Tuning a minibinder for an Immunity protein 30 domain-containing protein

The target is an Immunity protein 30 domain-containing protein, or possibly one domain of it: MTIGNVYSGEWSSVKEAENNFLFAKHYFRKSHDFFEKILLIINNVSEQGAVLRFIRDEDFDNSHLEILIPIVIDIAVDGNIDNFHFARDVLIKNSKNNIVRDGLTSIFDELIISRDEYMYRRVAELLIFLSYNDLRERLMDECKKSNNDDIKEIYSDFIKKYNIS

The starting minibinder is: MDRRFRSSLRAILRAFERLRSSLSPDHARIFRSALSRLRSAADSGGTFTRSEFIEFIIALYRLKKKSKKS

Folding the sequences together gives this model.
């Protein structure tokens, strides 16, 4: 009895596609210019989602992450609506790595000064998912004390939605 | 639009500090000149887009690859 006989031909096709995909990823990863290719691909908006999923699903060492994470943070905060969720997934996967915390910390003052409601909302939600509570509290305090009604609304919206206090 | 990569300059310098020691003298000069121009732009209030940051990093990796083939 083979796996195809136990379940179905359709399931066998799923397993074959998975194996082909895993092989293709292994082959790509072994190329000598692999990381240069990652950078070329992430700079192309039409391919950006696919390469962000690759970065989320594969392991990268810290020398690569130090370069990738600032790029991924920018996409998560100020990127295309179709792709920013994939960038967020990459950051969540790597949340225990100090490179992510250091990267967010490095842009935090610039974010605060910008008073950009769109970026504030994306970063606030990201900080909840990362459990970076010190940075989240700093951002929420800035929202609470703001003279801008739209930014103040972020504070009340997030308290209500995420039950935080 | 993506003008916020000035703050990433220190991360670039950290990621590529060891690259400098492995470059030929000609490539080391080009590398130092590129970093000097980036620092000068950052100090004068210049900005990087995400694409400019990525393209600079690609250029540094190509320099590293060339130095290894010497």
């Amino acid at each position: 009895m083979t796996i195809g006989n136990v379940y179905s031909g359709e399931w066998s096709s799923v397993k074959e596609a998975e194996n082909n995909f895993l092989f293709a990823k292994h082959y790509f990863r072994k190329s000598h210019d692999f990381f240069e290719k990652i950078l070329l691909i992430i700079n192309n908006v039409s391919e950006q989602g696919a390469v962000l999923r690759f970065i989320r699903d594969e392991d990268f060492d810290n020398s690569h992450l130090e370069i990738l994470i600032p790029i991924v943070i920018d996409i998560a905060v100020d990127g295309n609506i179709d792709n920013f969720h994939f960038a967020r997934d990459v950051l969540i996967k790597n949340s225990k790595n100090n490179i992510v915390r250091d990267g967010l910390t490095s842009i935090f003052d610039e974010l605060i000064i910008s008073r950009d409601e769109y970026m504030y909302r994306r970063v606030a939600e990201l900080l909840i998912f990362l459990s970076y509570n010190d940075l989240r509290e700093r951002l929420m305090d800035e929202c609470k004390k703001s003279n801008n009604d739209d930014i103040k609304e972020i504070y009340s919206d997030f308290i209500k939605k995420y039950n935080i206090s | 639009m993506d003008r916020r990569f000035r703050s990433s300059l220190r991360a670039i310098l950290r990621a590529f500090e060891r690259l400098r020691s492995s470059l030929s003298p000609d490539h080391a000069r080009i590398f130092r000149s590129a970093l000097s121009r980036l620092r000068s732009a950052a100090d004068s209030g210049g900005t990087f887009t995400r694409s400019e940051f990525i393209e600079f990093i690609i250029a540094l990796y190509r320099l590293k690859k060339k130095s290894k083939k010497s």

All structures here are computed, and every effect on binding is an estimate that no experiment has tested.

What does it do to binding to give the binder histidine in place of Glu55, threonine in place of Ile57 and histidine in place of Arg62? Prediction: binding becomes weaker. In the parent, the best design so far, these residues lie on helix 3. Ile57 rests against target Ile67, Arg62 forms a salt bridge with target Glu36, and Glu55 only grazes target Asn43. The variant cannot be placed reliably, but threonine offers less nonpolar surface and histidine is mostly uncharged, so two contacts may suffer.

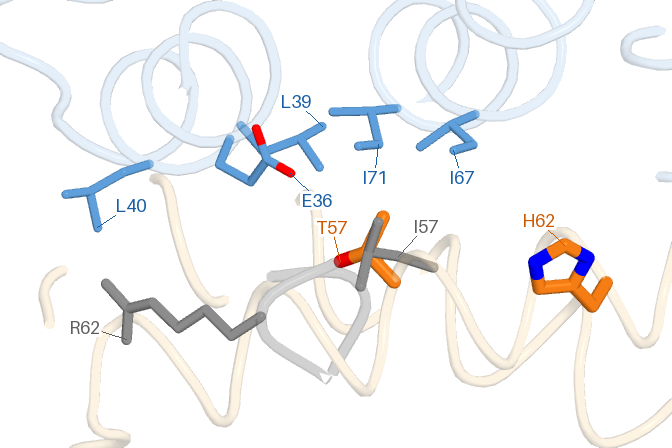
Threonine at 57 and histidine at 62 near target Glu36 and Ile67, with old side chains gray, new ones orange and target residues blue. Dashes in these pictures mark polar contacts in a single prediction; the description keeps to bonds found in a majority of the models.

Would alanine in place of Phe16 and lysine in place of Arg50 be a step backward? Prediction: yes, binding worsens. The parent's Phe16, on helix 1, meets target Ile67, while Arg50, on helix 3, lies across target Ile71 and Ile75 and pairs with Asp74. The new binding geometry is uncertain. Alanine gives up the ring, and lysine keeps the charge without arginine's broad, hydrogen-bonding tip; either could matter.

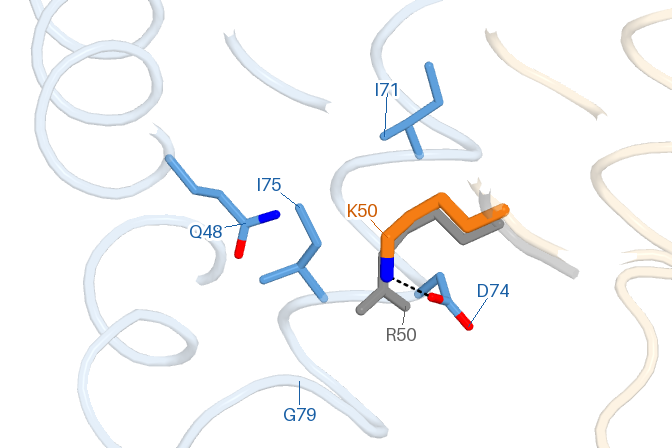
Lysine at 50 with target Ile71, Asp74 and Ile75.

Do asparagine in place of Ser7 and leucine in place of Ile54 improve binding? Prediction: no, they make it worse. Ser7, on helix 1, merely brushes target Ser106, whereas Ile54, on helix 3, sits among target Leu39, Asn43 and Ile71. Leucine is equally large but branches differently, which might spoil a close fit, though no dependable model confirms this.

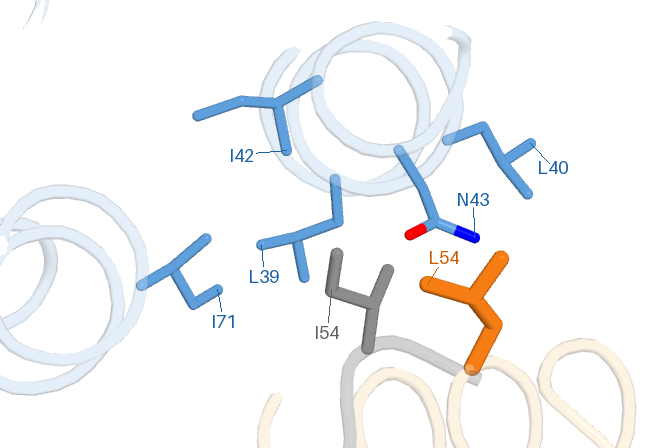
Leucine at 54 with target Leu39, Asn43 and Ile71.

Are methionine in place of Phe5, asparagine in place of Ser7 and glutamine in place of Arg14 an upgrade over the parent? Prediction: no, a downgrade for binding, with no settled placement. Of these helix 1 residues, only Phe5 has substantial contact in the parent, against target Pro70 and Asp74. Flexible methionine may replace that flat ring poorly, but asparagine at 7 is also a suspect, having now appeared in two weaker variants.

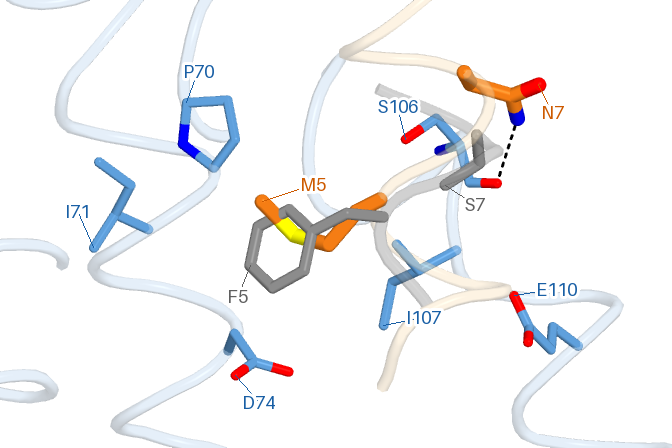
Methionine at 5 and asparagine at 7 near target Pro70, Asp74 and Ser106.

Does the binder bind better with lysine in place of Arg4 and leucine in place of Ile12? Prediction: no, worse. On the parent's helix 1, Arg4 makes a salt bridge with target Asp78, and Ile12 has no lasting target contact. Both edits are conservative, yet the variant's position becomes unclear, and the contacts do not reveal why.

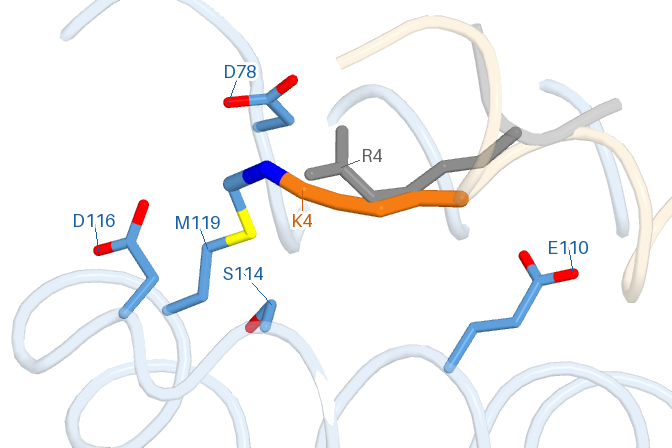
Lysine at 4 near target Asp78 and Glu110.

What consequence do alanine in place of Arg3, glutamine in place of Ala15 and aspartate in place of Glu52 have for binding? Prediction: binding becomes stronger. Ala15, on helix 1, hardly reaches target Glu66. The longer, polar glutamine hydrogen-bonds to Glu66 and to the backbone of target Ser63. Position 3 still only skims target Glu110, and position 52 stays clear of the target. Elsewhere, binder Met1 gains contact with target Glu110, and binder Ile12 with target Ile67. Glutamine is the likeliest contributor, though it is not tested alone. All three edits enter the new parent.

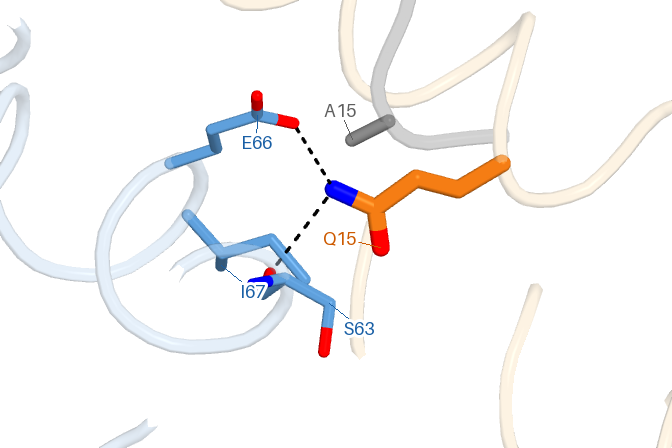
Glutamine at 15 with target Ser63, Glu66 and Ile67.

Would glycine in place of Ala3, phenylalanine in place of Arg50 and tyrosine in place of Phe53 set the binder back? Prediction: yes, binding worsens. Phenylalanine at 50 keeps arginine's contact with target Ile71 and Ile75 but cannot form its salt bridge to Asp74, a plausible cost. Tyr53, also on helix 3, meets target Ile71 as Phe53 does. Glycine loses a faint contact with target Glu110 and may loosen helix 1. The binder shifts, and although its Arg10 pairs with target Glu110, its Arg4 loses a salt bridge to target Asp74.

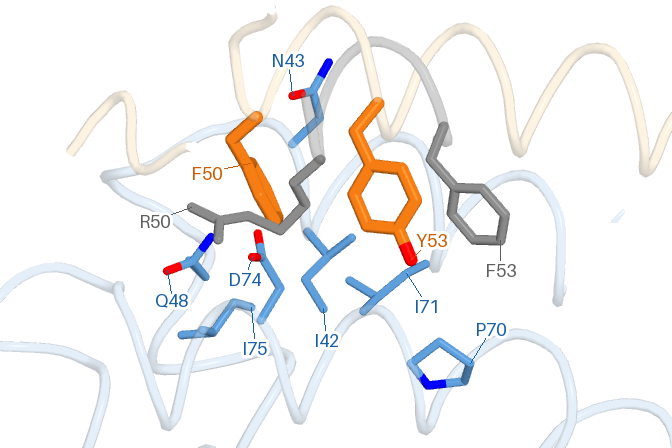
Phenylalanine at 50 and tyrosine at 53 with target Ile71, Asp74 and Ile75.

Is binding improved by leucine in place of Ser51 and tyrosine in place of Ile57? Prediction: no, it is made much worse. On the parent's helix 3, Ser51 hydrogen-bonds to target Asn43, and Ile57 nestles against target Leu39 and Ile67. Leucine's side chain cannot make that bond, and tyrosine may crowd the nonpolar patch. The model is too uncertain to show either effect.

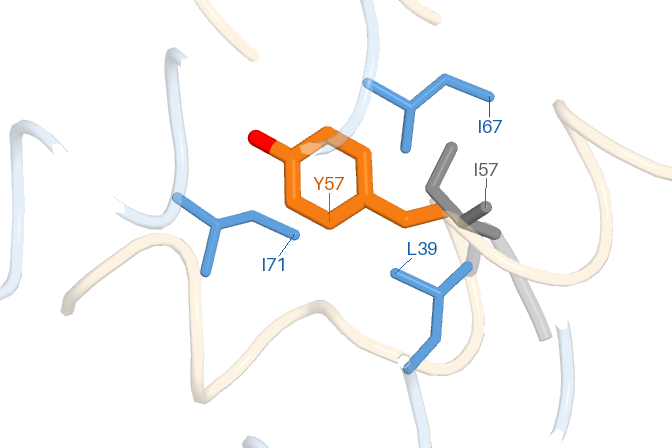
Tyrosine at 57 with target Leu39, Ile67 and Ile71.

Do glutamine in place of Met1, alanine in place of Ser8 and lysine in place of Ile58 amount to an upgrade? Prediction: no, a large downgrade in binding, with no trustworthy arrangement. The parent's Met1, at the chain's tip, touches target Glu110, and Ser8, on helix 1, meets target Pro70. Ile58, on helix 3, covers target Glu36, Leu39 and Leu40. Lysine might seem suited to Glu36, but a charge beside those leucines is probably costly.

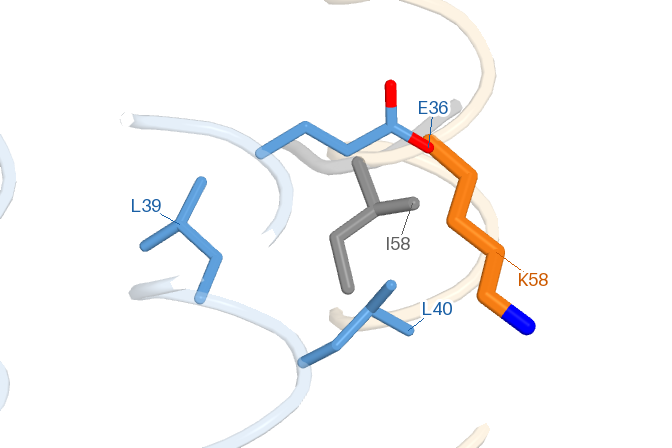
Lysine at 58, laid onto the parent's pose, with target Glu36, Leu39 and Leu40.

Does the binder hold the target better with proline in place of Arg50 and isoleucine in place of Lys65? Prediction: no, far worse. Near opposite ends of the parent's helix 3, Arg50 pairs with target Asp74, and Lys65 with target Asp33 and Glu36. Neither replacement carries a charge, so those salt bridges cannot survive, which may be why the variant finds no clear seat.

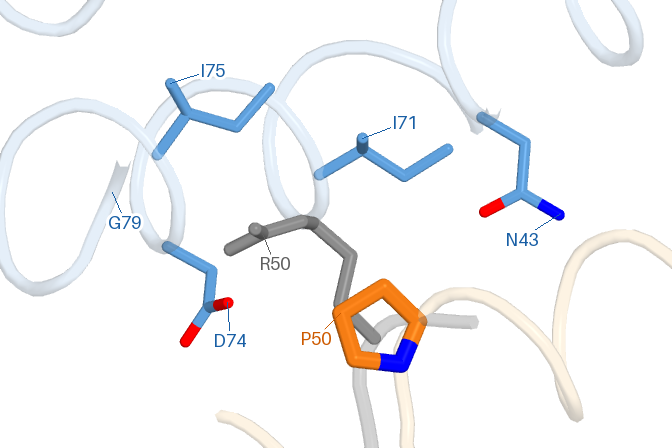
Proline at 50, laid onto the parent's pose, with target Ile71, Asp74 and Ile75.

What happens to binding with tyrosine in place of each of Ile12, Ile54 and Lys65? Prediction: it becomes much weaker. The parent's Ile12 contacts target Ile67, and its Ile54 fits among target Leu39, Asn43 and Ile71. Large rings may overfill these spots, while position 65 again gives up the charge that suits target Asp33 and Glu36. With the placement in doubt, these remain inferences.

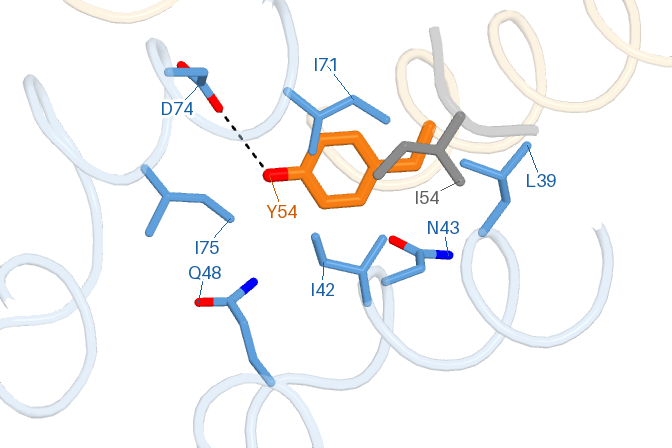
Tyrosine at 54 with target Leu39, Asn43 and Ile71.

Would tyrosine in place of Ser7 and leucine in place of Ala11 be a step backward? Prediction: no, a large step forward for binding. The small helix 1 residues they replace scarcely reach target Ser106 and Glu66, respectively. Tyr7 lies against target Val77, Ile107, Leu111 and Met119 and hydrogen-bonds to Asp74, while Leu11 meets target Pro70 and Ile107. The binder settles differently: its Ala3 reaches target Ser114 and Met119, while its Met1 leaves target Glu110 and its Phe5 leaves target Pro70. Together the edits appear to cover an underused nonpolar surface, and both join the parent.

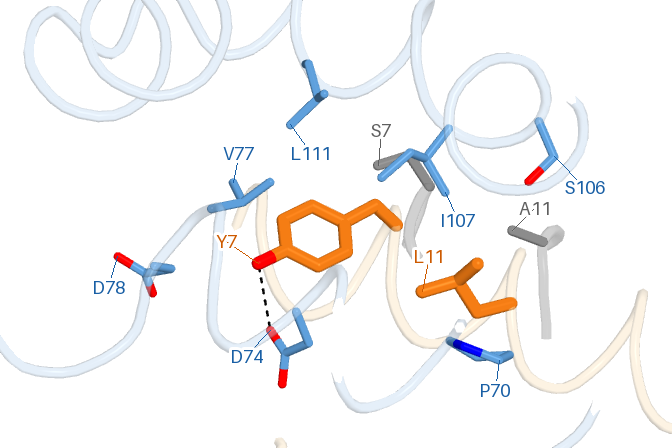
Tyrosine at 7 and leucine at 11 with target Pro70, Asp74, Val77, Ile107 and Leu111, the old binder laid onto the new pose.

Do lysine in place of Asp2, proline in place of Arg4 and tyrosine in place of Phe53 improve binding? Prediction: no, they make it worse. Position 2, in the opening loop, stays off the target. Proline gives up Arg4's salt bridge to target Asp74 and its contact with Asp78. Phe53 touches target Pro70, Ile71 and Asp74; tyrosine keeps only Ile71 and adds a hydrogen bond to the backbone of target Ile67. The binder moves, its Tyr7 loses the hydrogen bond to target Asp74, and its Ala3 leaves target Ser114 and Met119. New contacts from binder Arg50 and Ile54 apparently do not compensate.

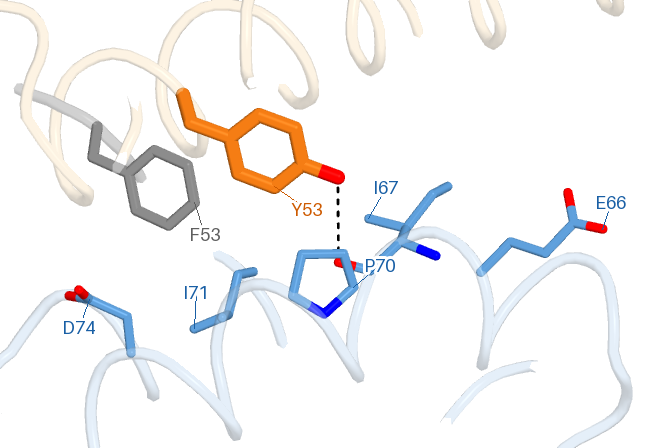
Tyrosine at 53 with target Ile67, Pro70, Ile71 and Asp74.

Are lysine in place of Asp2 and tyrosine in place of Phe53, on their own, an upgrade over the parent? Prediction: no, a large downgrade for binding. Tyr53 again bonds to the backbone of target Ile67, and binder Tyr7 and Ala3 suffer the same losses, so proline is not needed to cause them. Since Lys2 makes no steady contact, the added hydroxyl at 53 is the likelier cause, though it is never isolated. The contacts do not explain why the previous round, with proline, fares less badly.

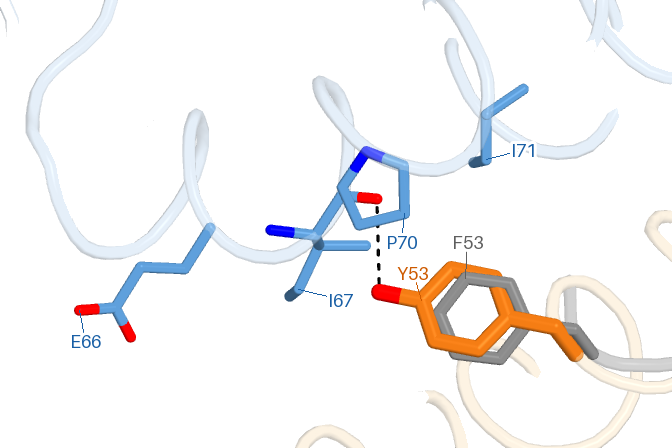
Tyrosine at 53 with target Ile67, Pro70 and Ile71, the old binder laid onto the new pose.

Does the binder bind better with asparagine in place of Ser8, tyrosine in place of Arg18 and arginine in place of Ile54? Prediction: no, far worse, and its position is unresolved. On the parent's helix 1, Ser8 just brushes target Asp74, and Arg18 rests on target Glu66. Ile54 now lies among target Ile42, Asn43 and Ile71, a largely nonpolar setting that probably resists a long, charged side chain.

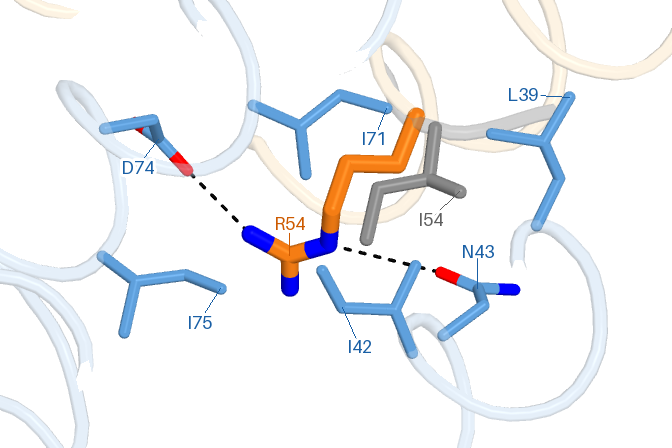
Arginine at 54 with target Ile42, Asn43 and Ile71.

What consequence do phenylalanine in place of Tyr7, glutamine in place of Leu11 and glutamate in place of Arg62 have for binding? Prediction: binding becomes much weaker. Lacking the hydroxyl, Phe7 cannot hydrogen-bond to target Asp74, and of tyrosine's partners it retains only Ile107. Polar Gln11 also keeps target Ile107 but loses Pro70. Glu62 replaces a salt bridge with a negative charge beside target Glu36. Each change could contribute.

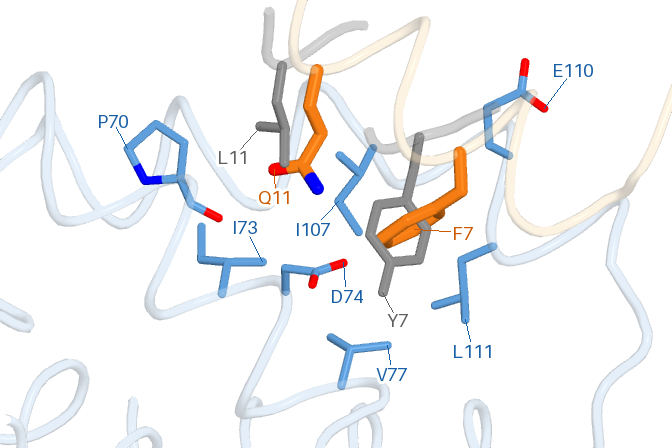
Phenylalanine at 7 and glutamine at 11 with target Pro70, Asp74, Val77 and Ile107.

The best design comes from round 12 and adds Ala3, Tyr7, Leu11, Gln15 and Asp52 to the starting binder. It is predicted to bind far better than the start, with a confidently modelled interface. Its sequence is: MDARFRYSLRLILRQFERLRSSLSPDHARIFRSALSRLRSAADSGGTFTRSDFIEFIIALYRLKKKSKKS

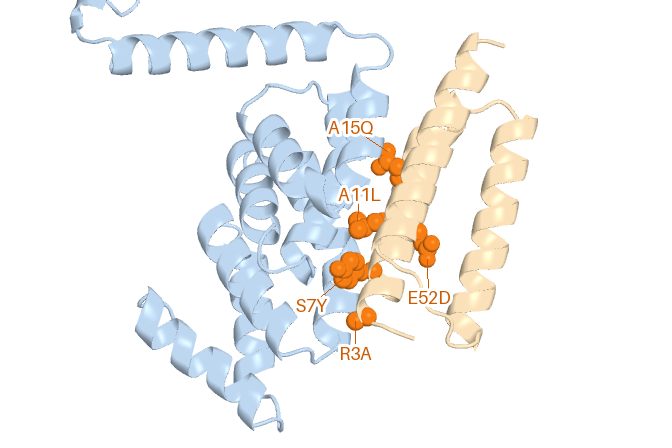
The final complex, with the target pale blue, the binder pale orange and side chains that differ from the start as orange spheres.

For this target, the predictions favor nonpolar side chains of the right shape, bordered by positive charges. On binder helix 1, they favor tyrosine at 7, to cover target Val77, Ile107, Leu111 and Met119 while bonding to Asp74, and leucine at 11, against target Pro70 and Ile107. Glutamine at 15 is also retained, although it ends up against target Ile67 without its earlier hydrogen bonds. On helix 3, they favor phenylalanine at 53 and isoleucine at 54, 57 and 58, along target Leu39, Leu40, Ile42, Pro70 and Ile71. Binder Tyr61 extends this surface to target Phe35 and Ile67, and binder Ser51 hydrogen-bonds to target Asn43.

The target's acidic residues call for basic partners: binder Arg4 and Arg50 by Asp74 and Asp78, Arg6 and Arg10 by Glu110, Arg14 by Asp102, and Arg62 and Lys65 by Glu36, with Lys65 also reaching Asp33. The predictions discourage removing the charges at 4, 50, 62 and 65, placing acid opposite target Glu36, adding a hydroxyl at 53, and putting charges or large rings where the helix 3 isoleucines sit. Because every round combines edits, these preferences are better supported as a pattern than at any single position.